A tryptophan in a loop marked this site on the NADAR domain-containing protein from Mukerjeevirus, offering a broad aromatic face to a 63-residue minibinder.

Target sequence: MIKTFSGDDQWLSNFSKLEAPLIHGGLKYSTVEHFYVAMKTLNLRDRKTIASCKYVSDAKILGRDLTLRPNWDEQKERVMLAALRWKFSKYNPTLRQKLIDTGTQKLQEGNYWKDKYWGVYLVDGEGKNRLGILLMQVRDEIINGA

Starting binder: QIRFFSSAEIREFIQKVLKDNGISVSDADEEYLVYMVYYDTDNGSFSEEELEKLIKKYLKAIQ

The binder's second helix made most of the contacts, with Tyr32, Tyr35, Met36 and Tyr39 gathered around that tryptophan, Trp113. It also lay against the target's Phe15 and a target helix carrying Ser57, Lys60, Ile61 and Arg64. All structures and effects on binding here were computed, not measured, and reflect how a prediction model judged the interface. Each mutant was built on, and compared with, the best binder so far, called the working design.

## Mutant 1

In a word, the prediction for E31F with Y35F was worse, and by a lot. The binder could no longer be placed reliably. Its Glu31 had hydrogen-bonded to both the backbone and side chain of target Ser57. Phenylalanine's ring cannot do that, which may explain the loss, although Tyr35 gave up its hydroxyl too.

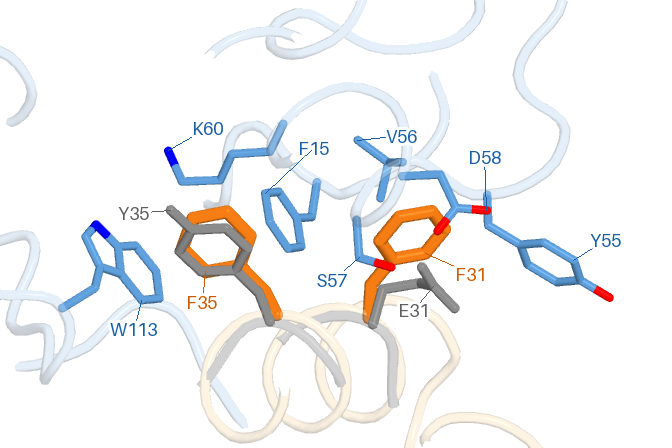
E31F and Y35F are overlaid on the earlier pose, with old side chains gray, new ones orange, and target residues including Phe15, Ser57 and Trp113 blue. Here and below, any dashes link polar atoms that lie close in one sampled model; the description keeps to bonds found in a majority of the models.

## Mutant 2

Introducing S7A, E31D and V34S sharply decreased predicted affinity. Asp31 kept the bonds to target Ser57, but Ser34 only grazed that residue, and Ala7 lost serine's hydrogen bond to target Asp58. The binder's Ala28 also left the target's Phe15 and Ser16, perhaps because the shorter acid pulled the helix out of position.

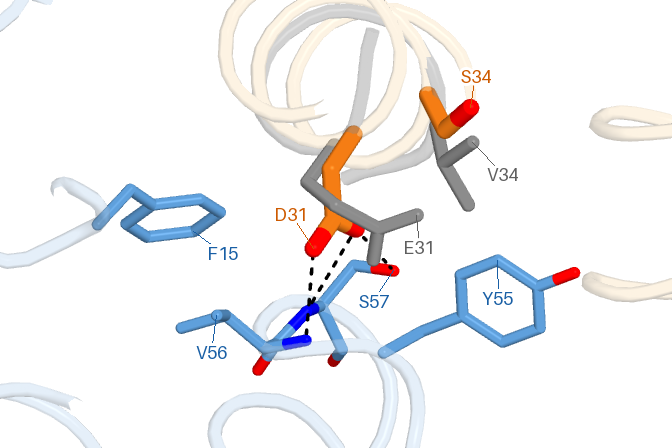
E31D and V34S are shown with target Phe15, Tyr55, Val56 and Ser57.

## Mutant 3

Honestly, the A28V, E31T and D42P mutant looked like a long step backward in the model, which found no dependable binding arrangement. Threonine probably lacked Glu31's reach toward target Ser57, and proline could not replace Asp42's salt bridge to target Arg64.

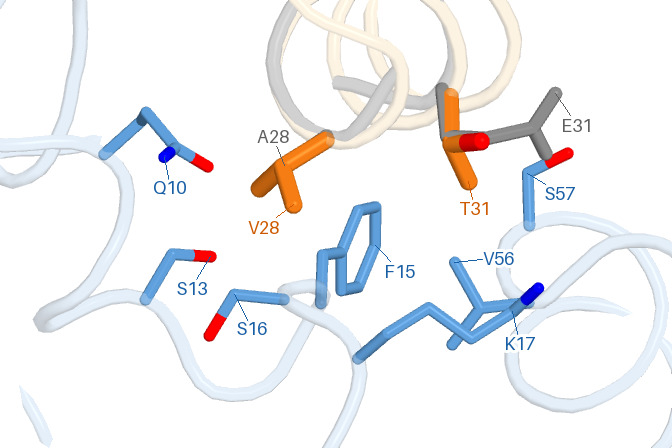
E31T and A28V are overlaid on the earlier pose beside target Gln10, Phe15 and Ser57.

## Mutant 4

The computed verdict on Y38V with D42Y was much worse. Val38 still rested against target Ile61, but Tyr42, in the loop after the second helix, lost the bridge to target Arg64 and found no lasting partner. The binder's Arg11, Tyr32 and Met36 also lost contacts, suggesting a wider disturbance.

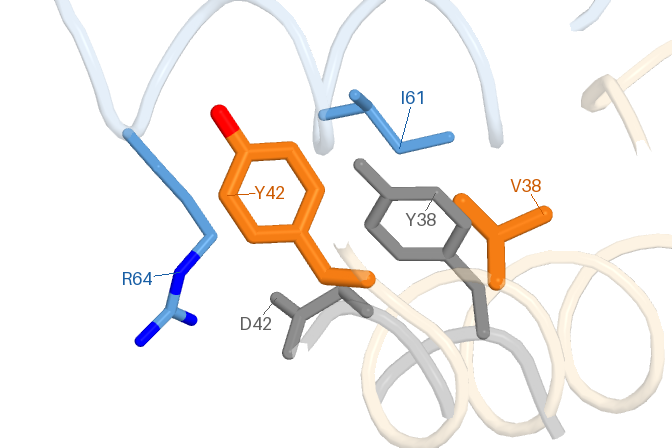
Y38V and D42Y appear with target Ile61 and Arg64.

## Mutant 5

Introducing Y35F, Y39D and D42K left predicted affinity about the same. Lys42 put a positive charge near the target's positive Arg64, but Asp39 took over the salt bridge, plausibly compensating. Positions 35 and 39 both exchanged contact with target Trp113 for Arg64.

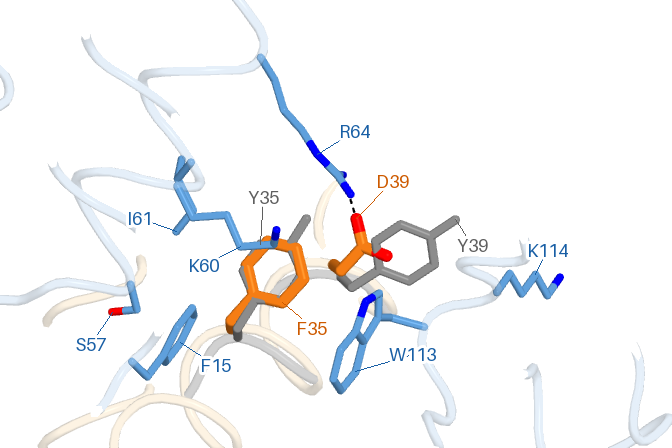
Y35F and Y39D are drawn with target Phe15, Ile61, Arg64 and Trp113.

## Mutant 6

The A28S and Y35T mutant looked like a step backward in the prediction. Ser28 hydrogen-bonded to target Gln10 but lost touch with Ser16. Where Tyr35 had spanned the target's Phe15, Lys60, Ile61 and Trp113, threonine reached only Lys60, so it was probably too small for that space.

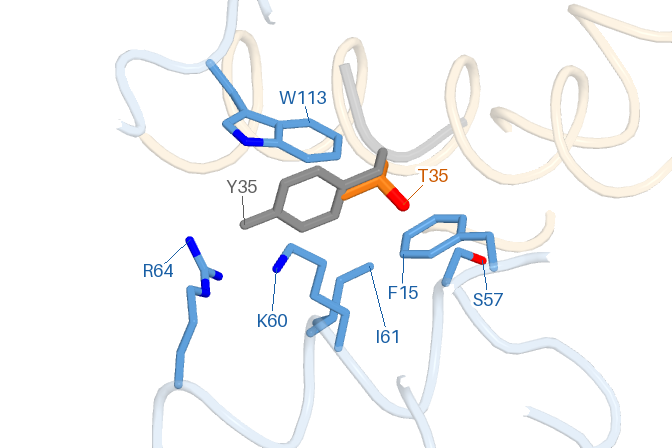
Y35T is shown among target Phe15, Lys60, Ile61 and Trp113.

## Mutant 7

If I had to sum up the prediction for A28L, Y39F and D42N, it would be worse. Leu28 kept alanine's partners, while Phe39 moved from target Trp113 to Arg64. Neutral Asn42 dropped the salt bridge, this time with no new acid to inherit it, which may have contributed.

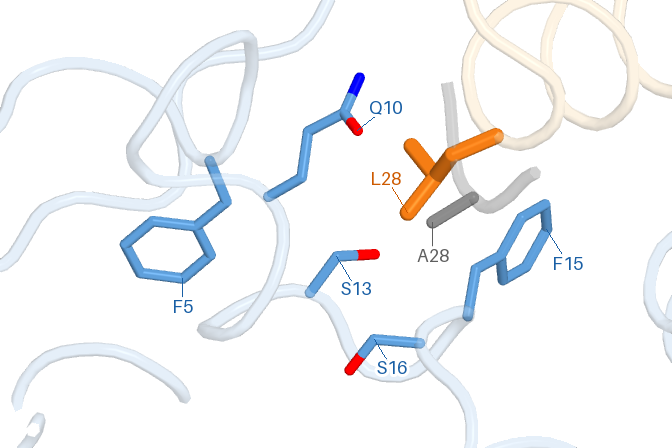
A28L appears beside target Gln10, Phe15 and Ser16.

## Mutant 8

Introducing S7Y, Y32M and Y38L greatly lowered expected affinity and left the binder's placement uncertain. Ser7 had hydrogen-bonded to target Asp58, Tyr32 had bonded to the backbone of target Gly110, and Tyr38 had covered target Ile61. Added bulk on the first helix or the loss of either ring could have been responsible.

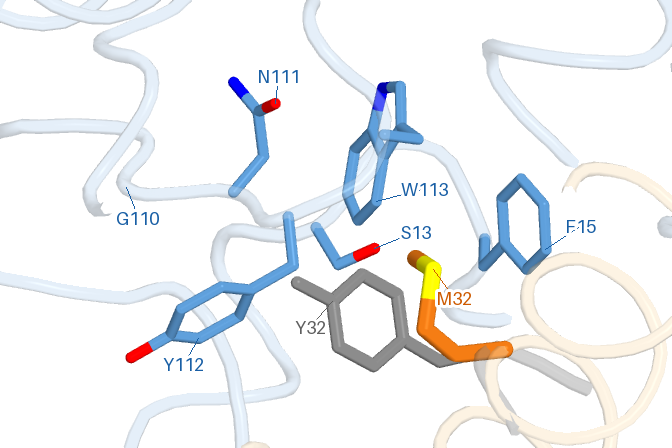
Y32M is drawn with target Phe15, Gly110 and Trp113.

## Mutant 9

Frankly, the A28I and Y35F mutant looked like a setback in the model. Ile28 touched the same target residues as alanine, while Phe35 lost target Phe15. As with Leu28, binder Asp29 stopped leaning on target Ser6, hinting that a side chain this large nudged the start of the helix.

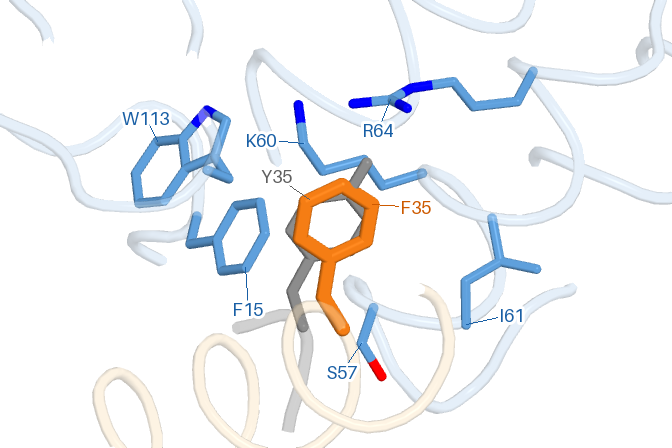
Y35F is shown with target Phe15, Lys60, Ile61 and Trp113.

## Mutant 10

In a word, the prediction for S26V, Y32K and D42R was better, and this became the working design. Val26, in a loop, stayed against target Gln10. Lys32 traded tyrosine's bond to the target's Gly110 backbone for one to the Phe5 backbone, while lying against Phe15 and Trp113. Lysine may have suited this spot because its hydrocarbon stem can line aromatic rings while its tip donates a hydrogen bond. The gain came despite Arg42 facing a like charge in target Arg64, and no replacement could be credited alone.

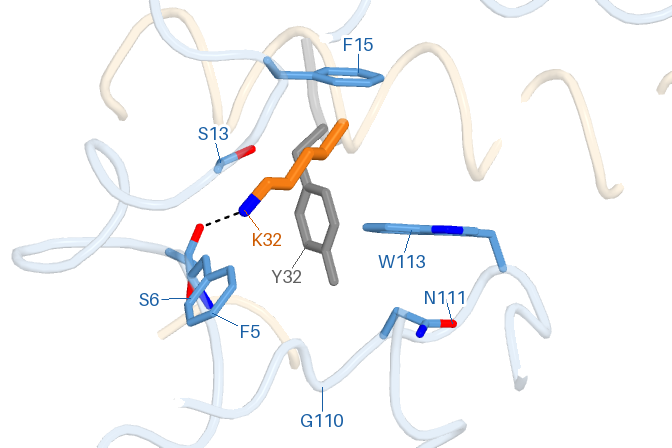
Y32K appears among target Phe5, Phe15, Gly110 and Trp113.

## Mutant 11

Introducing A28V and A61L increased predicted affinity, and both were carried into the working design. Each kept alanine's contacts and added a hydrogen bond through its own backbone: Val28 to target Gln10, and Leu61, on the third helix, to target Tyr112. The larger nonpolar side chains may have seated the binder more snugly, though their effects were not separated. A28V had also been in mutant 3, a reminder that a poor combination does not condemn every member.

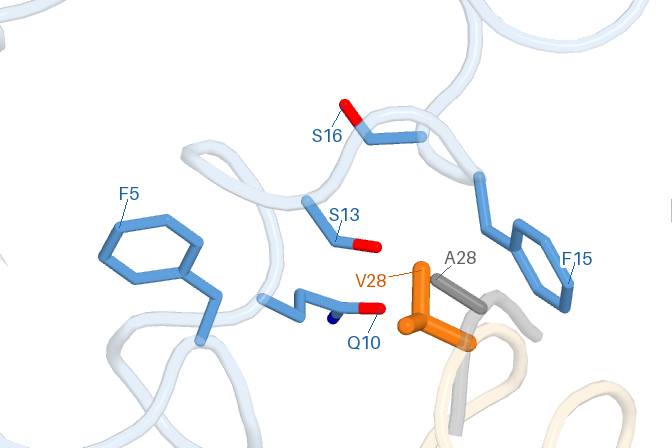
A28V is drawn beside target Gln10, Phe15 and Ser16.

## Mutant 12

The S7F, E31Y and Y39D mutant looked like a major step backward, with no trustworthy modelled complex. Bulky rings replaced the side chains that had hydrogen-bonded to target Asp58 and Ser57. These seemed likelier causes than Y39D, which had been tolerated in mutant 5.

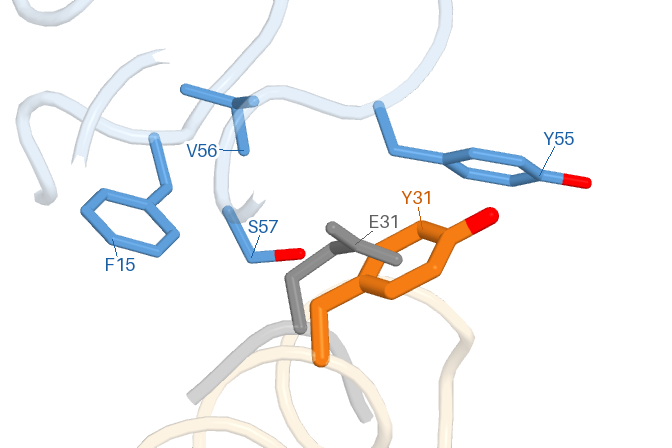
E31Y is shown with target Phe15, Tyr55, Val56 and Ser57.

## Mutant 13

My word for the computed effect of I2K, V34I and Y35F would be neutral. Position 2 still had no stable partner, and Ile34 sat against target Ser57 as valine had. Phe35 lost target Arg64 but kept Lys60, Ile61 and Trp113, suggesting that the ring mattered more than its hydroxyl.

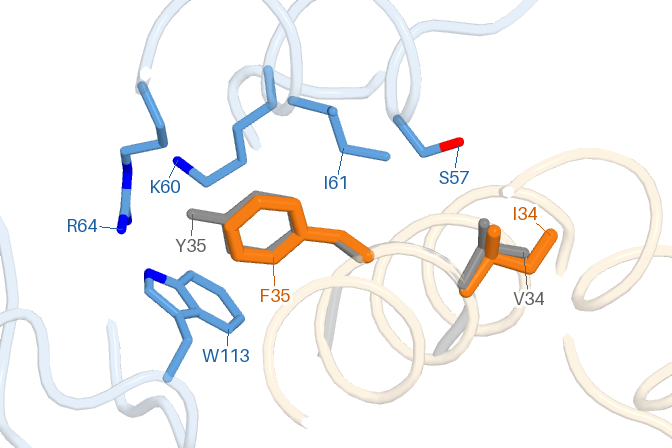
Y35F and V34I appear with target Ser57, Lys60, Ile61 and Trp113.

## Mutant 14

Introducing Y39M and Y58Q left expected affinity essentially unchanged. Met39 lay against target Arg64 without tyrosine's hydrogen bond, and Gln58, on the third helix, let go of target Tyr112. Neither lost contact appeared essential, perhaps because the binder's Met36 and Leu61 still covered Tyr112.

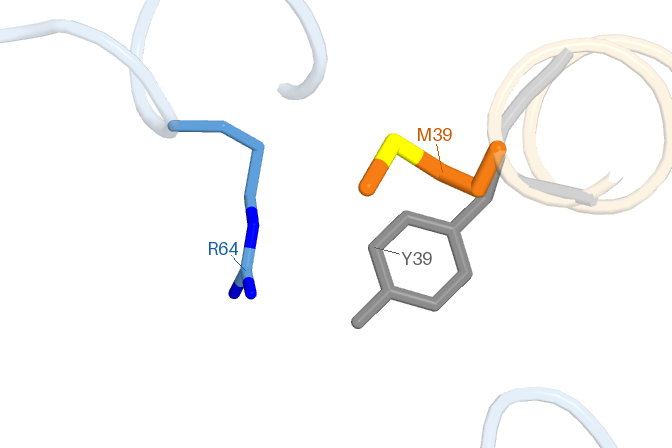
Y39M is drawn beside target Arg64.

## Mutant 15

Honestly, the D29L and E31W mutant looked far worse to the model, which could not settle on a placement. Asp29 had hydrogen-bonded to the backbone of target Gly7, and Glu31 to that of Ser57. Neither new side chain could accept such bonds, so both anchors were probably lost.

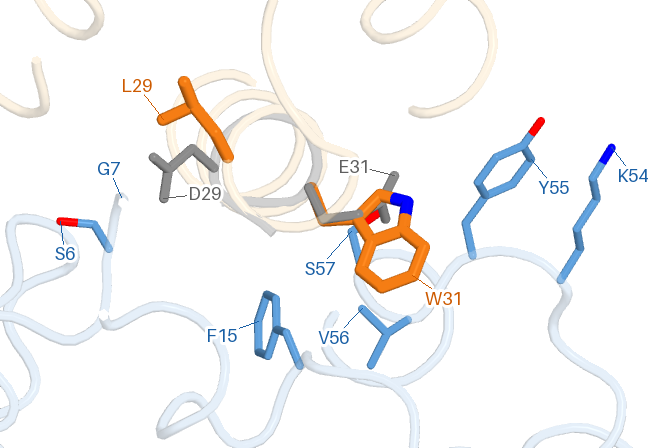
E31W and D29L are shown with target Ser6, Gly7, Phe15 and Ser57.

## Mutant 16

Summed up briefly, D29A, E31D and Y39F were predicted to be much worse, and no reliable complex emerged. Ala29 and Phe39 lacked the groups that had bonded to target Gly7 and Arg64. Asp31 preserved the charge but, as in mutant 2, that did not rescue the combination.

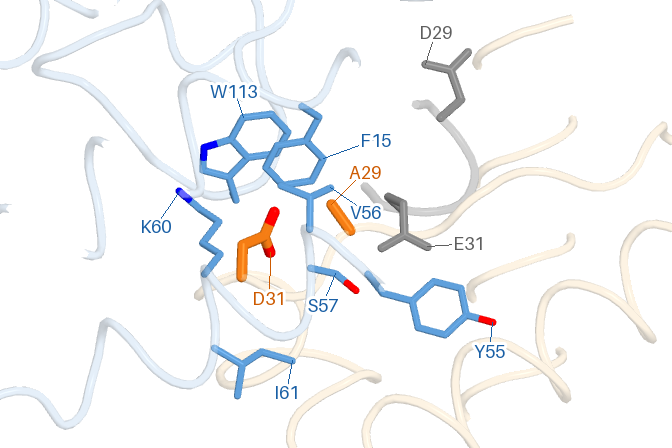
E31D and D29A are overlaid on the earlier pose with target Phe15, Tyr55 and Ser57.

## Mutant 17

Introducing V26T, Y39D and D40E made little difference to predicted affinity. Thr26 kept valine's contacts and added a hydrogen bond to target Gln10, Asp39 formed a salt bridge with target Arg64, and Glu40 stayed unengaged. The new polar contacts may only have repaid the cost of shedding water.

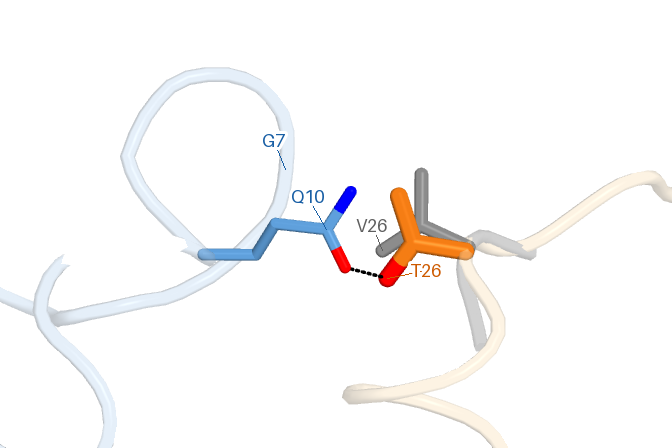
V26T appears beside target Gly7 and Gln10.

## Mutant 18

The R11F, D29E and L61M mutant looked like a large step backward in the prediction, and its position on the target was unresolved. Arg11, on the first helix, had lain against target Tyr55 and hydrogen-bonded to Ser57. Phenylalanine could not supply that bond, and the longer Glu29 may have fitted poorly at target Gly7. Met61's part was unclear.

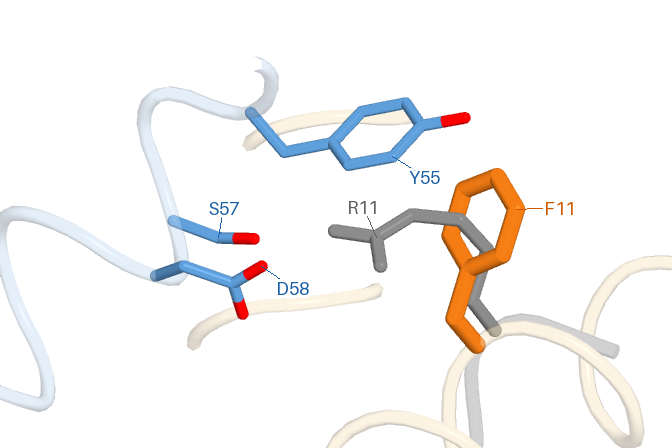
R11F is overlaid on the earlier pose beside target Tyr55, Ser57 and Asp58.

## What the predictions favored

The best design was mutant 11, which carried S26V, A28V, Y32K, D42R and A61L. Its interface was confidently modelled, and it was predicted to bind far better than the starting binder.

Final sequence: QIRFFSSAEIREFIQKVLKDNGISVVDVDEEKLVYMVYYDTRNGSFSEEELEKLIKKYLKLIQ

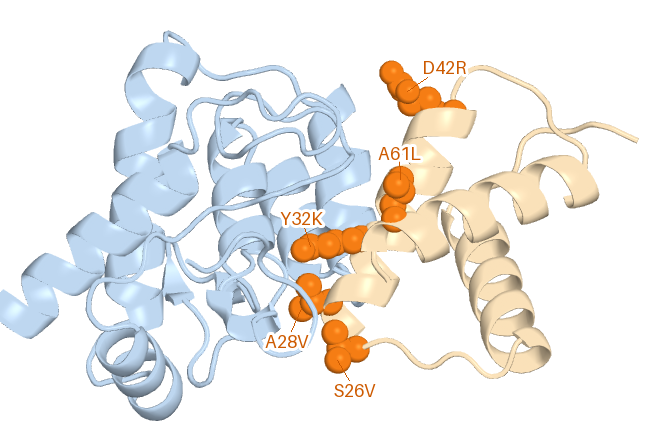
The final complex is shown with the target pale blue, the binder pale orange, and side chains that differ from the start as orange spheres.

The predictions favored Glu31 bonded to target Ser57 and Asp29 bonded to the backbone of target Gly7. Every mutant that altered either fared far worse, although neither was changed alone. The same held, on thinner evidence, for the binder's Ser7 and Arg11.

Around these polar anchors, they favored valine at binder position 28, lysine at 32 against target Phe15 and Trp113, an aromatic ring at 35, and leucine at 61 against target Tyr112. Position 26 accepted valine or threonine, positions 39 and 58 tolerated change, and a salt bridge to target Arg64 was optional. The replacements to avoid, all judged in combination, were those that shortened or enlarged the two anchoring acids, removed the ring at 35 or 38, or put serine, leucine or isoleucine at 28.